# Editing a minibinder against Schistocephalus solidus eIF4E-1

The starting design is a 76-residue minibinder with two helices and a long acidic tail. Both helices lie against a largely helical face of the target, eukaryotic translation initiation factor 4E-1 from Schistocephalus solidus. Every structure and outcome described here is computed rather than measured.

Target sequence: MSSQAVAHSDITYTAATAGPDDATAAVASGSPGTKARSTAAKTEGGKKKRKQHPLNSTWQFFINEIPEKKLDKDGQVIHDGHRIRSLGKCSTVEEFWEEFRPTAKPSNLENTEGFFLMREPFDPQWEKPEHSSGGRWRLRAERGAANYLWCELAMCAVGEKLQTLLDENNSIVGVGCSPRPSSIVIEIWTSNTDFESSDTSGFSAKLNELLPKSLYFKLVYYEKFADKAKGK

Starting binder: MRDPPDQRFELVNRFKKYLLELVRANDDDEDEEELEEAAERFEEIMMEFLEDFFDDDFRDDDDADFDDDDDDDDDD

A model of the two together, with the target as the first chain:
Amino acid sequence: MSSQAVAHSDITYTAATAGPDDATAAVASGSPGTKARSTAAKTEGGKKKRKQHPLNSTWQFFINEIPEKKLDKDGQVIHDGHRIRSLGKCSTVEEFWEEFRPTAKPSNLENTEGFFLMREPFDPQWEKPEHSSGGRWRLRAERGAANYLWCELAMCAVGEKLQTLLDENNSIVGVGCSPRPSSIVIEIWTSNTDFESSDTSGFSAKLNELLPKSLYFKLVYYEKFADKAKGK
Amino acid sequence: MRDPPDQRFELVNRFKKYLLELVRANDDDEDEEELEEAAERFEEIMMEFLEDFFDDDFRDDDDADFDDDDDDDDDD
């Protein structure tokens, strides 16, 4: 496990401990918190203000990174590992691009690092209890397509186009993009693991129709987080 | 085969389509002029973003600066 101790604190503490809100989570496709229509400020003093356009959810970017080495008081290297760090949130189309920009180039990441975009309040720590009913699709793609594919996936997530590939009782929890030496690993996280999630050929076909034809991916399988916790 | 004129133009059009569909689904009362303004705004935002995005990936020889940086091309 590569997460450093503090990575999940940014999300977990902010999203609150909303364990009893499972029914609200089932409405995650459009309901996080009575979101204010706060950005319809088009009537300010005779000036025309551009209206912001809400997303269906608040989404948050993360990086799973290899932190800089630190030394303890004896000069020894503290254990290396990965740290999940929160980057920024977006609730509107306009904010999405501002918050996406720091993650725009997964090609600059070290191998095994990754960018993730998660529907609030989830973070990309599959071990957490809030993920126990869910799972993720895993794909591999060519490294040369990394930046373009990540941008497409992020757009399809916040635009709810990935959501159209699922049954109505399932939802997209997040997406991830992690380079490897000869490929890039793509993750698409879902909220449940019911019977349709085992239909790899069907999901792969739908995803190929959604994404540009120039983007190839292969080896699509689904991993249930509950099974991973047992067999790990 | 002719290169598509510009992969960024295709990405912009796909993005505009997806996000305008989201806007329309969330607000049926939005009239056509407001949707056109939203489309222009989304295109503006994307074009500004994509200026940096594709310059690194395509390394066009039209920019003579490539030759000045020939030593660092080995890593990229």

On the binder's first helix, F15 and L19 cover a nonpolar patch made of the target's V93, W97 and M155, while R14 and E21 form salt bridges with the target's E152 and K161. The second helix brings F42, I45, M46 and F49 against a stretch running from the target's H53 past W97 to A104. Each candidate is one edit to the template, the best design so far, which at first is the starting design.

## L22->S

The binder's L22, late in the first helix, rests against the target's L55. The predicted outcome of L22->S is a loss of binding. The model cannot place this candidate with confidence, so its contacts are unknown. Serine is small and polar and a poorer helix former, and it probably leaves uncovered a surface that leucine fills.

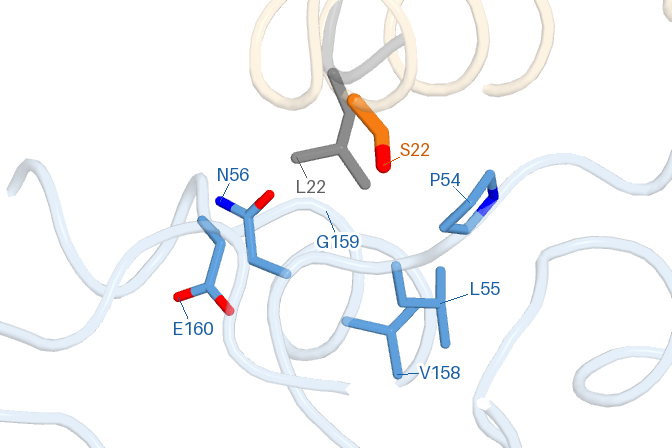
L22->S near the target's P54, L55 and N56, with the old side chain in gray, the new one in orange and target residues in blue. The close-ups each come from a single predicted structure, whose polar contacts are dashed; a bond that most other predictions lack is treated as absent in the text.

## L22->K

L22->K puts a long, charged side chain where leucine meets the target's L55. By the model's reckoning, this variant is a far weaker binder than the template. Again there is no trustworthy pose. A plausible cause is the cost of drawing a charge out of water into a nonpolar contact.

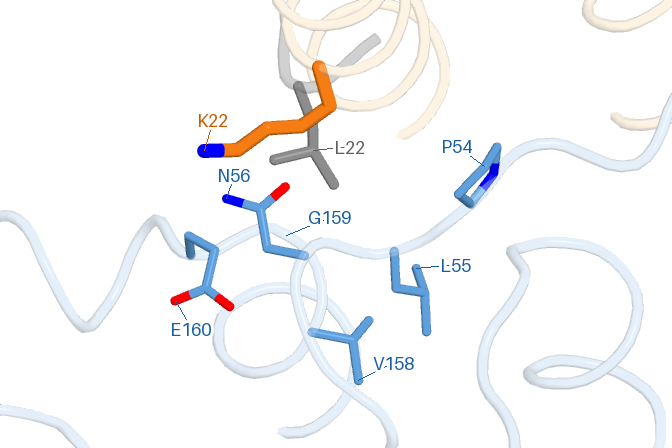
L22->K beside the target's L55, V158 and E160.

## F42->I

The binder's F42, on the second helix, lies against the target's H53 and V93. F42->I leaves the modelled hold on the target about as it was. The binder shifts, isoleucine keeps V93 but gives up H53, and D72 in the tail finds a salt bridge with the target's R140. A smaller hydrophobic side chain seems to serve, though the edit is not kept.

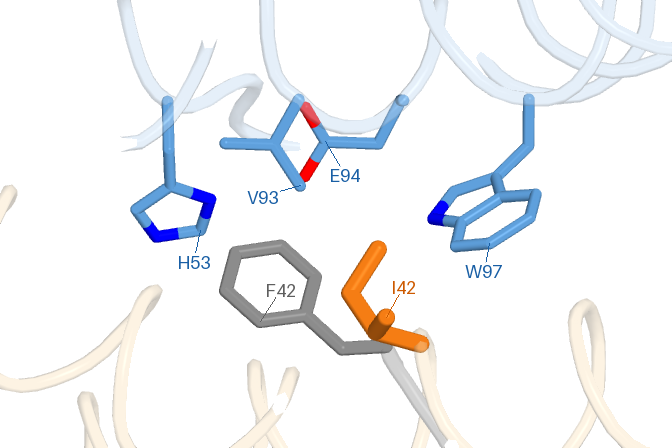
F42->I among the target's H53, V93, E94 and W97.

## L22->F

L22->F replaces the leucine facing the target's L55 with an aromatic ring. Applied to this binder, it is predicted to be detrimental. The candidate has no reliable placement, but the result suggests that hydrophobicity is not enough, and that a broad, rigid ring fits less well than leucine's branched tip.

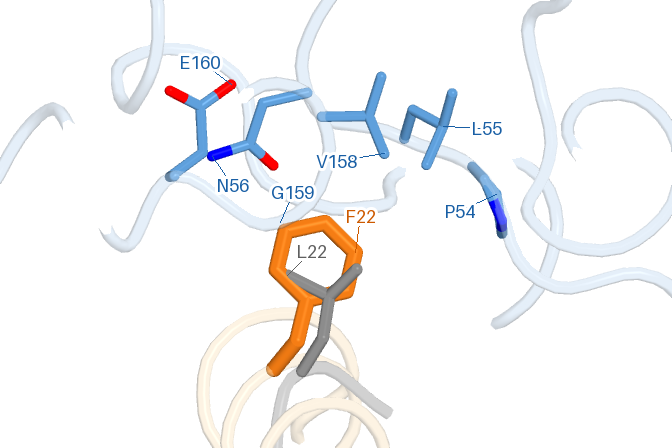
L22->F near the target's L55, V158 and G159.

## L22->Q

L22->Q offers the target's L55 a neutral amide of roughly leucine's bulk. With glutamine in the sequence, affinity is expected to be lower. The pose is too uncertain to read. Presumably the amide needs hydrogen-bond partners that a nonpolar neighbor cannot supply.

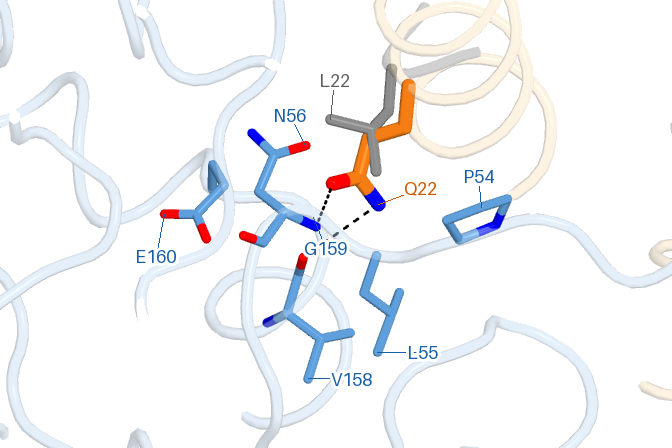
L22->Q alongside the target's P54, L55 and N56.

## L11->Y

The binder's L11, early in the first helix, contacts the target's Y148 and E152. The computed outcome of L11->Y is no real change in binding. In a shifted pose, tyrosine keeps Y148 and trades E152 for P212, while the binder's L22 picks up the target's N56. There appears to be room for a ring but no reward for it, and the template keeps leucine.

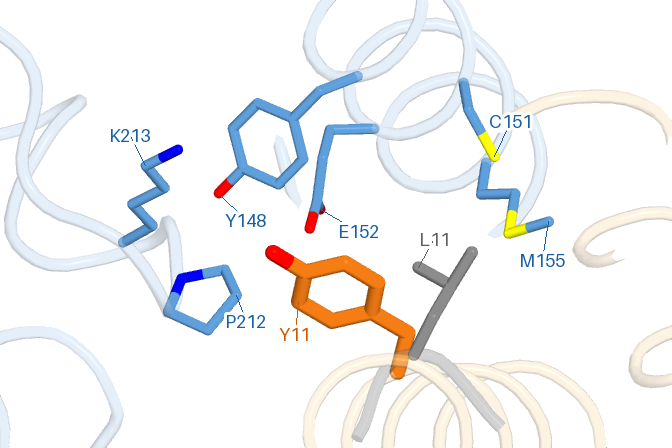
L11->Y with the target's Y148, E152 and P212.

## R41->W

The binder's R41, on the second helix, lies against the target's R50, bringing like charges together. The model rates the R41->W variant about as good a binder as the template. Tryptophan stays against R50 and both touches and hydrogen-bonds to the target's E94. Elsewhere, the binder's Q7 and F53 reach the target's Y148 and C151. These apparent gains do not explain the flat result, though arginines exposed to water may repel only weakly. The edit is set aside.

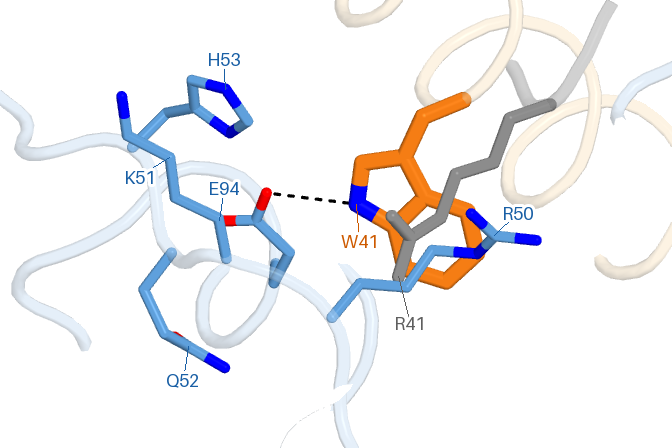
R41->W near the target's R50, H53 and E94.

## L22->H

L22->H sets a polar ring in place of the leucine against the target's L55. It leaves the predicted hold looser than the template's. No dependable pose emerges here either. Histidine is both flat and polar, so it may share the drawbacks of phenylalanine and glutamine.

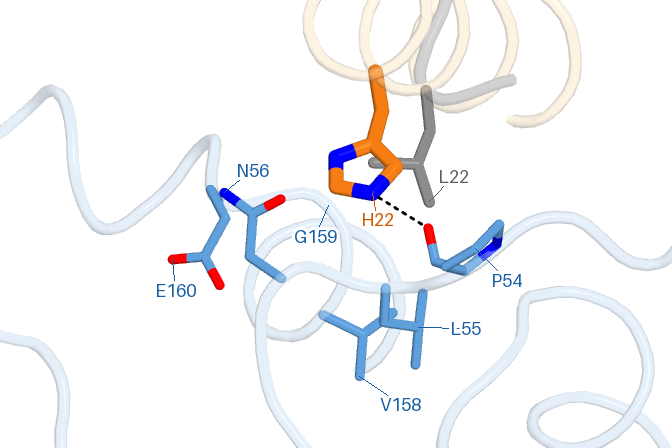
L22->H close to the target's L55, N56 and V158.

## F49->Y

The binder's F49, on the second helix, nestles among the target's W97, F100, R101 and A104. F49->Y is predicted to be neutral for binding. The binder resettles, with tyrosine against F100, R101 and K105. The first helix gains some packing, while the binder's F42 and F53 lose the target's H53 and A104. The site seems to accommodate a hydroxyl on the ring through rearrangement, and phenylalanine stays.

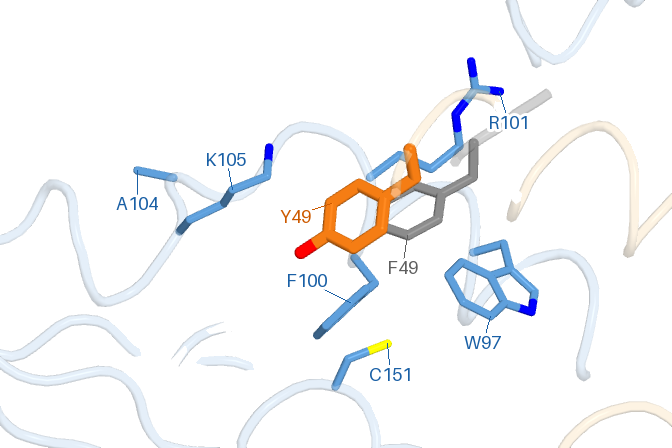
F49->Y amid the target's W97, F100, R101, A104 and K105.

## D57->L

The binder's D57, at the end of the second helix, only grazes the target's N147. Once D57->L is in the sequence, predicted affinity is much higher, and this candidate becomes the template.

Leucine settles against the target's N147 and C151, and the binder moves. Its F53 gains the target's R101, and the backbones of its D56 and D72 hydrogen-bond to the target's N147 and R180, while its L11 and F54 leave Y148. The likely explanation is that a carboxylate doing little gives way to a side chain that buries nonpolar surface. Leucine also favors a helix more than aspartate does, which may steady this end.

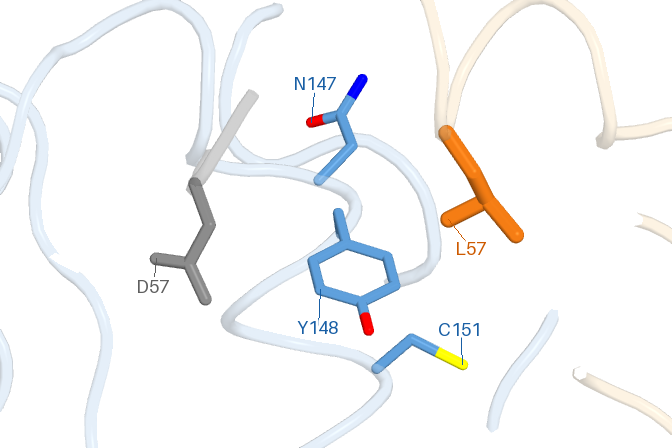
D57->L by the target's N147, Y148 and C151, with the old binder laid onto the new pose.

## F58->I

In the template, which now carries L57, the binder's F58 sits just past the second helix against the target's Y148. The predicted outcome of F58->I is weaker binding. Isoleucine makes no consistent contact with the target, and the binder shifts, its L11 returning to Y148 and its D72 losing the target's R180. The ring probably supplies reach and a flat face for Y148 that isoleucine lacks.

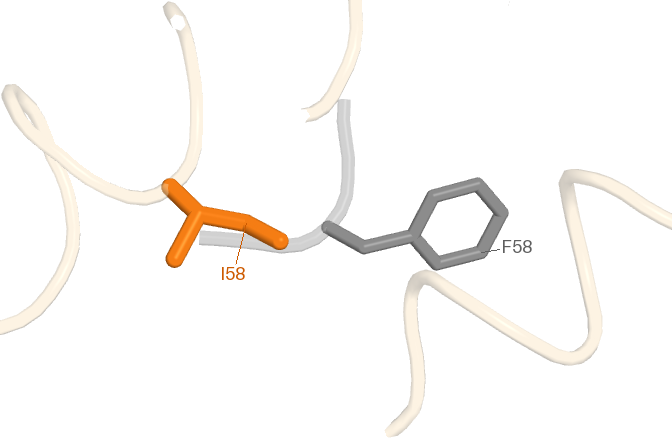
F58->I with the old binder laid onto the new pose and no target residue close enough to be drawn.

## L22->S again

The binder's L22 still leans on the target's L55 in the current template. By the model's reckoning, the L22->S variant is the weaker binder. This time the pose can be read: serine only brushes the target's P54, and as the binder shifts, its N26 loses the hydrogen bond to the target's N56. The tail also lets go of the target's R138 and R180. Leucine may therefore help seat this end of the helix.

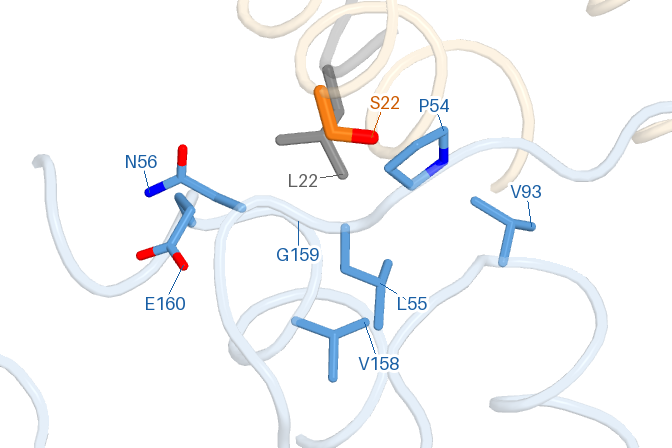
L22->S near the target's P54, L55, N56 and V93.

## F42->I again

The binder's F42 still spans the target's H53 and V93. F42->I leaves the computed hold much the same as the template's and is not adopted. In an adjusted pose, isoleucine touches the target's V93, E94 and W97. The binder's F15 gains the target's F96 and its Y18 gains M155 and G159, while its L22, A38 and I45 lose L55, H53 and E94. The changes seem to balance, which also suggests that the L55 contact is not the whole reason leucine suits position 22.

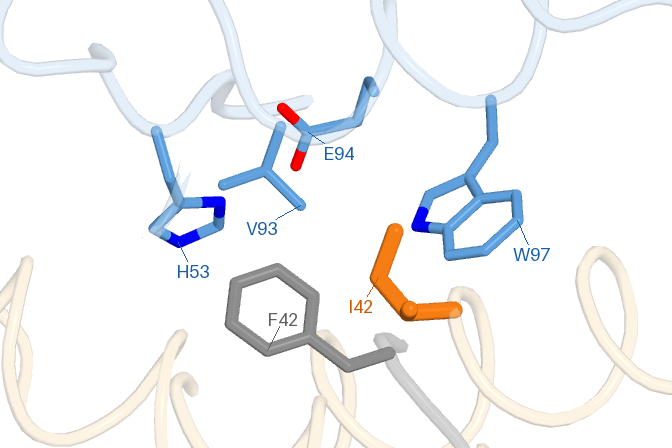
F42->I against the target's H53, V93, E94 and W97.

## D27->Y

The binder's D27, in the loop between the helices, forms a salt bridge with the target's K51 in the starting design but only skims it in the template. D27->Y is predicted to harm binding. Tyrosine makes glancing contact with the target's K35 and P54, and the binder shifts. So little contact does not explain the loss well, though aspartate may suit the loop or the positive charge nearby.

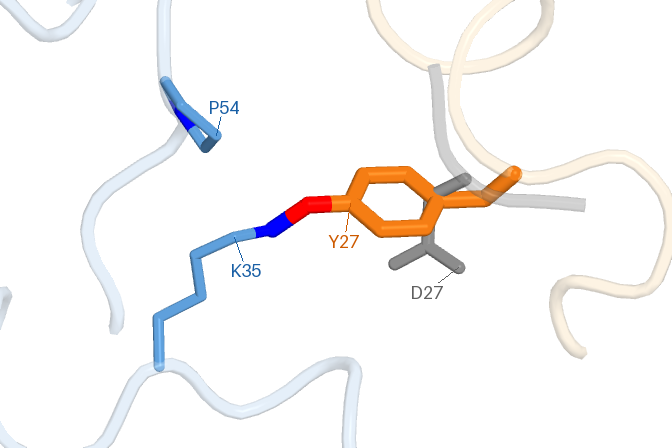
D27->Y near the target's K35 and P54, with the old binder laid onto the new pose.

## F49->D

F49->D puts a short, charged side chain where the binder's ring meets the target's W97, F100, R101 and A104. With this edit, affinity is expected to be far lower. Aspartate hardly reaches R101, and in the altered pose the binder's D52 loses its salt bridge to that arginine, while its I45 and F53 lose the target's E94 and K105. The pocket is probably left empty, with a charge beside its nonpolar walls.

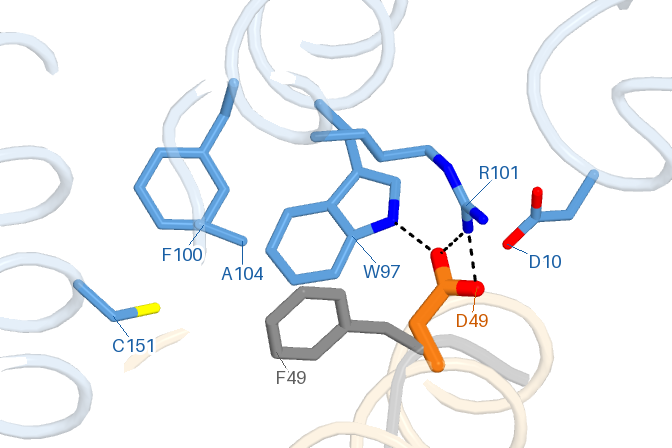
F49->D facing the target's W97, F100, R101 and A104.

## F49->M

F49->M offers the same pocket, from the target's W97 to A104, a flexible hydrophobic chain. The predicted outcome is a large loss of binding. The binder stays in place, but methionine touches only W97. Since tyrosine is tolerated on the earlier template, the site seems to need the breadth of an aromatic ring, which reaches F100 and R101.

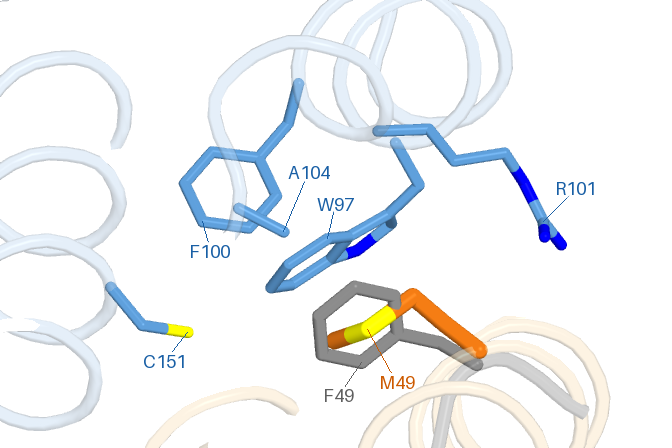
F49->M among the target's W97, F100, R101 and A104.

## F53->M

The binder's F53, a turn further along, lies across the target's R101, A104 and K105. The model makes the F53->M variant a weaker binder than the template. Methionine retains only K105, the binder shifts, and the tail loses its links to the target's R138 and R180. A ring probably covers alanine and the aliphatic stems of the basic residues better than a narrow chain can.

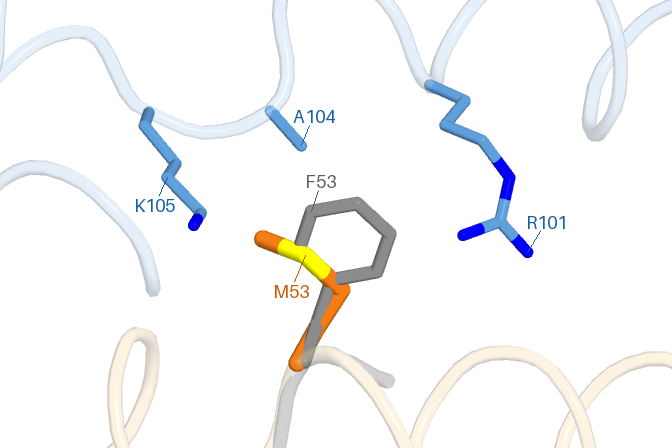
F53->M beside the target's R101, A104 and K105.

## L19->M

The binder's L19, on the first helix, contacts the target's V93 and M155 in the template. L19->M leaves the predicted hold tighter, and the edit is kept. Methionine touches only V93, and as the binder shifts, its I45 moves from the target's E94 to V93 and its D72 loses the hydrogen bond to R180. The contacts give no clear reason for the gain, though a flexible side chain may let both helices settle around V93.

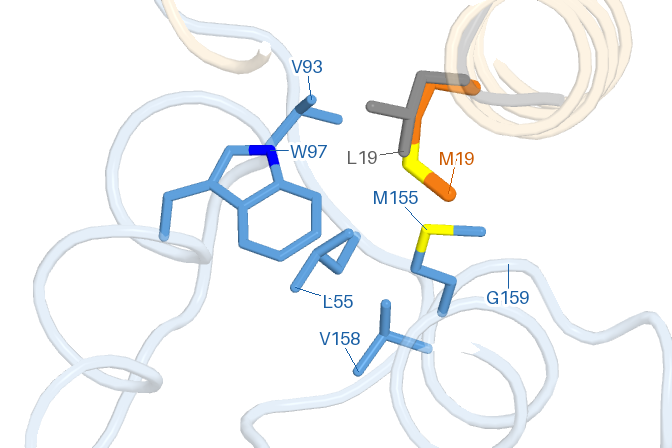
L19->M near the target's V93, W97 and M155.

## The resulting design

The best design carries D57->L and L19->M. It is predicted to bind far better than the starting design, and its interface is modelled with confidence.

Final binder: MRDPPDQRFELVNRFKKYMLELVRANDDDEDEEELEEAAERFEEIMMEFLEDFFDDLFRDDDDADFDDDDDDDDDD

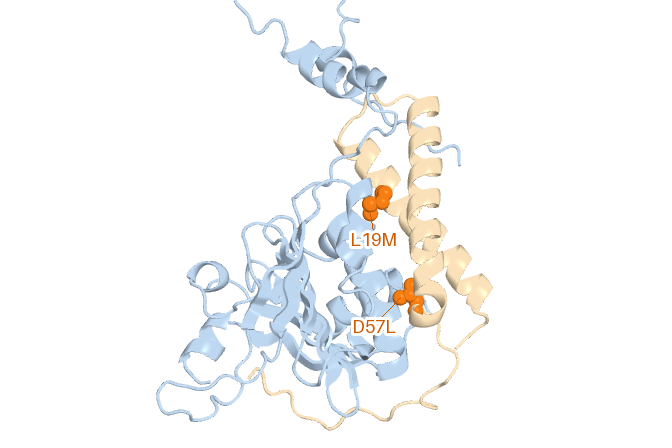
The final complex, with the target in pale blue, the binder in pale orange and the side chains from L19->M and D57->L as orange spheres.

## What this target wants from a binder

The predictions favor a continuous nonpolar face across both helices. The binder's F15, M19, F42, I45 and M46 gather around the target's V93 and W97, with methionine preferred to leucine at 19. Position 49 wants an aromatic ring against the target's F100 and R101, and phenylalanine is favored at 53, over A104 and K105, and at 58, against Y148. Position 57 does much better with leucine than aspartate beside N147 and C151. Position 22, next to L55, favors leucine over every replacement tried.

Polar contacts border this face in the final model, with the binder's R14, E21, N26, D52 and D56 meeting the target's E152, K161, N56, R101 and K105, although no edit tests them. The tail's contacts come and go, and its hydrogen bond to R180 appears dispensable. Positions 11, 41 and 42 accept the substitutions tried without predicted gain.

The predictions argue against polar, charged or aromatic side chains at 22, against giving up the rings at 49, 53 and 58, and against tyrosine in place of the loop aspartate at 27.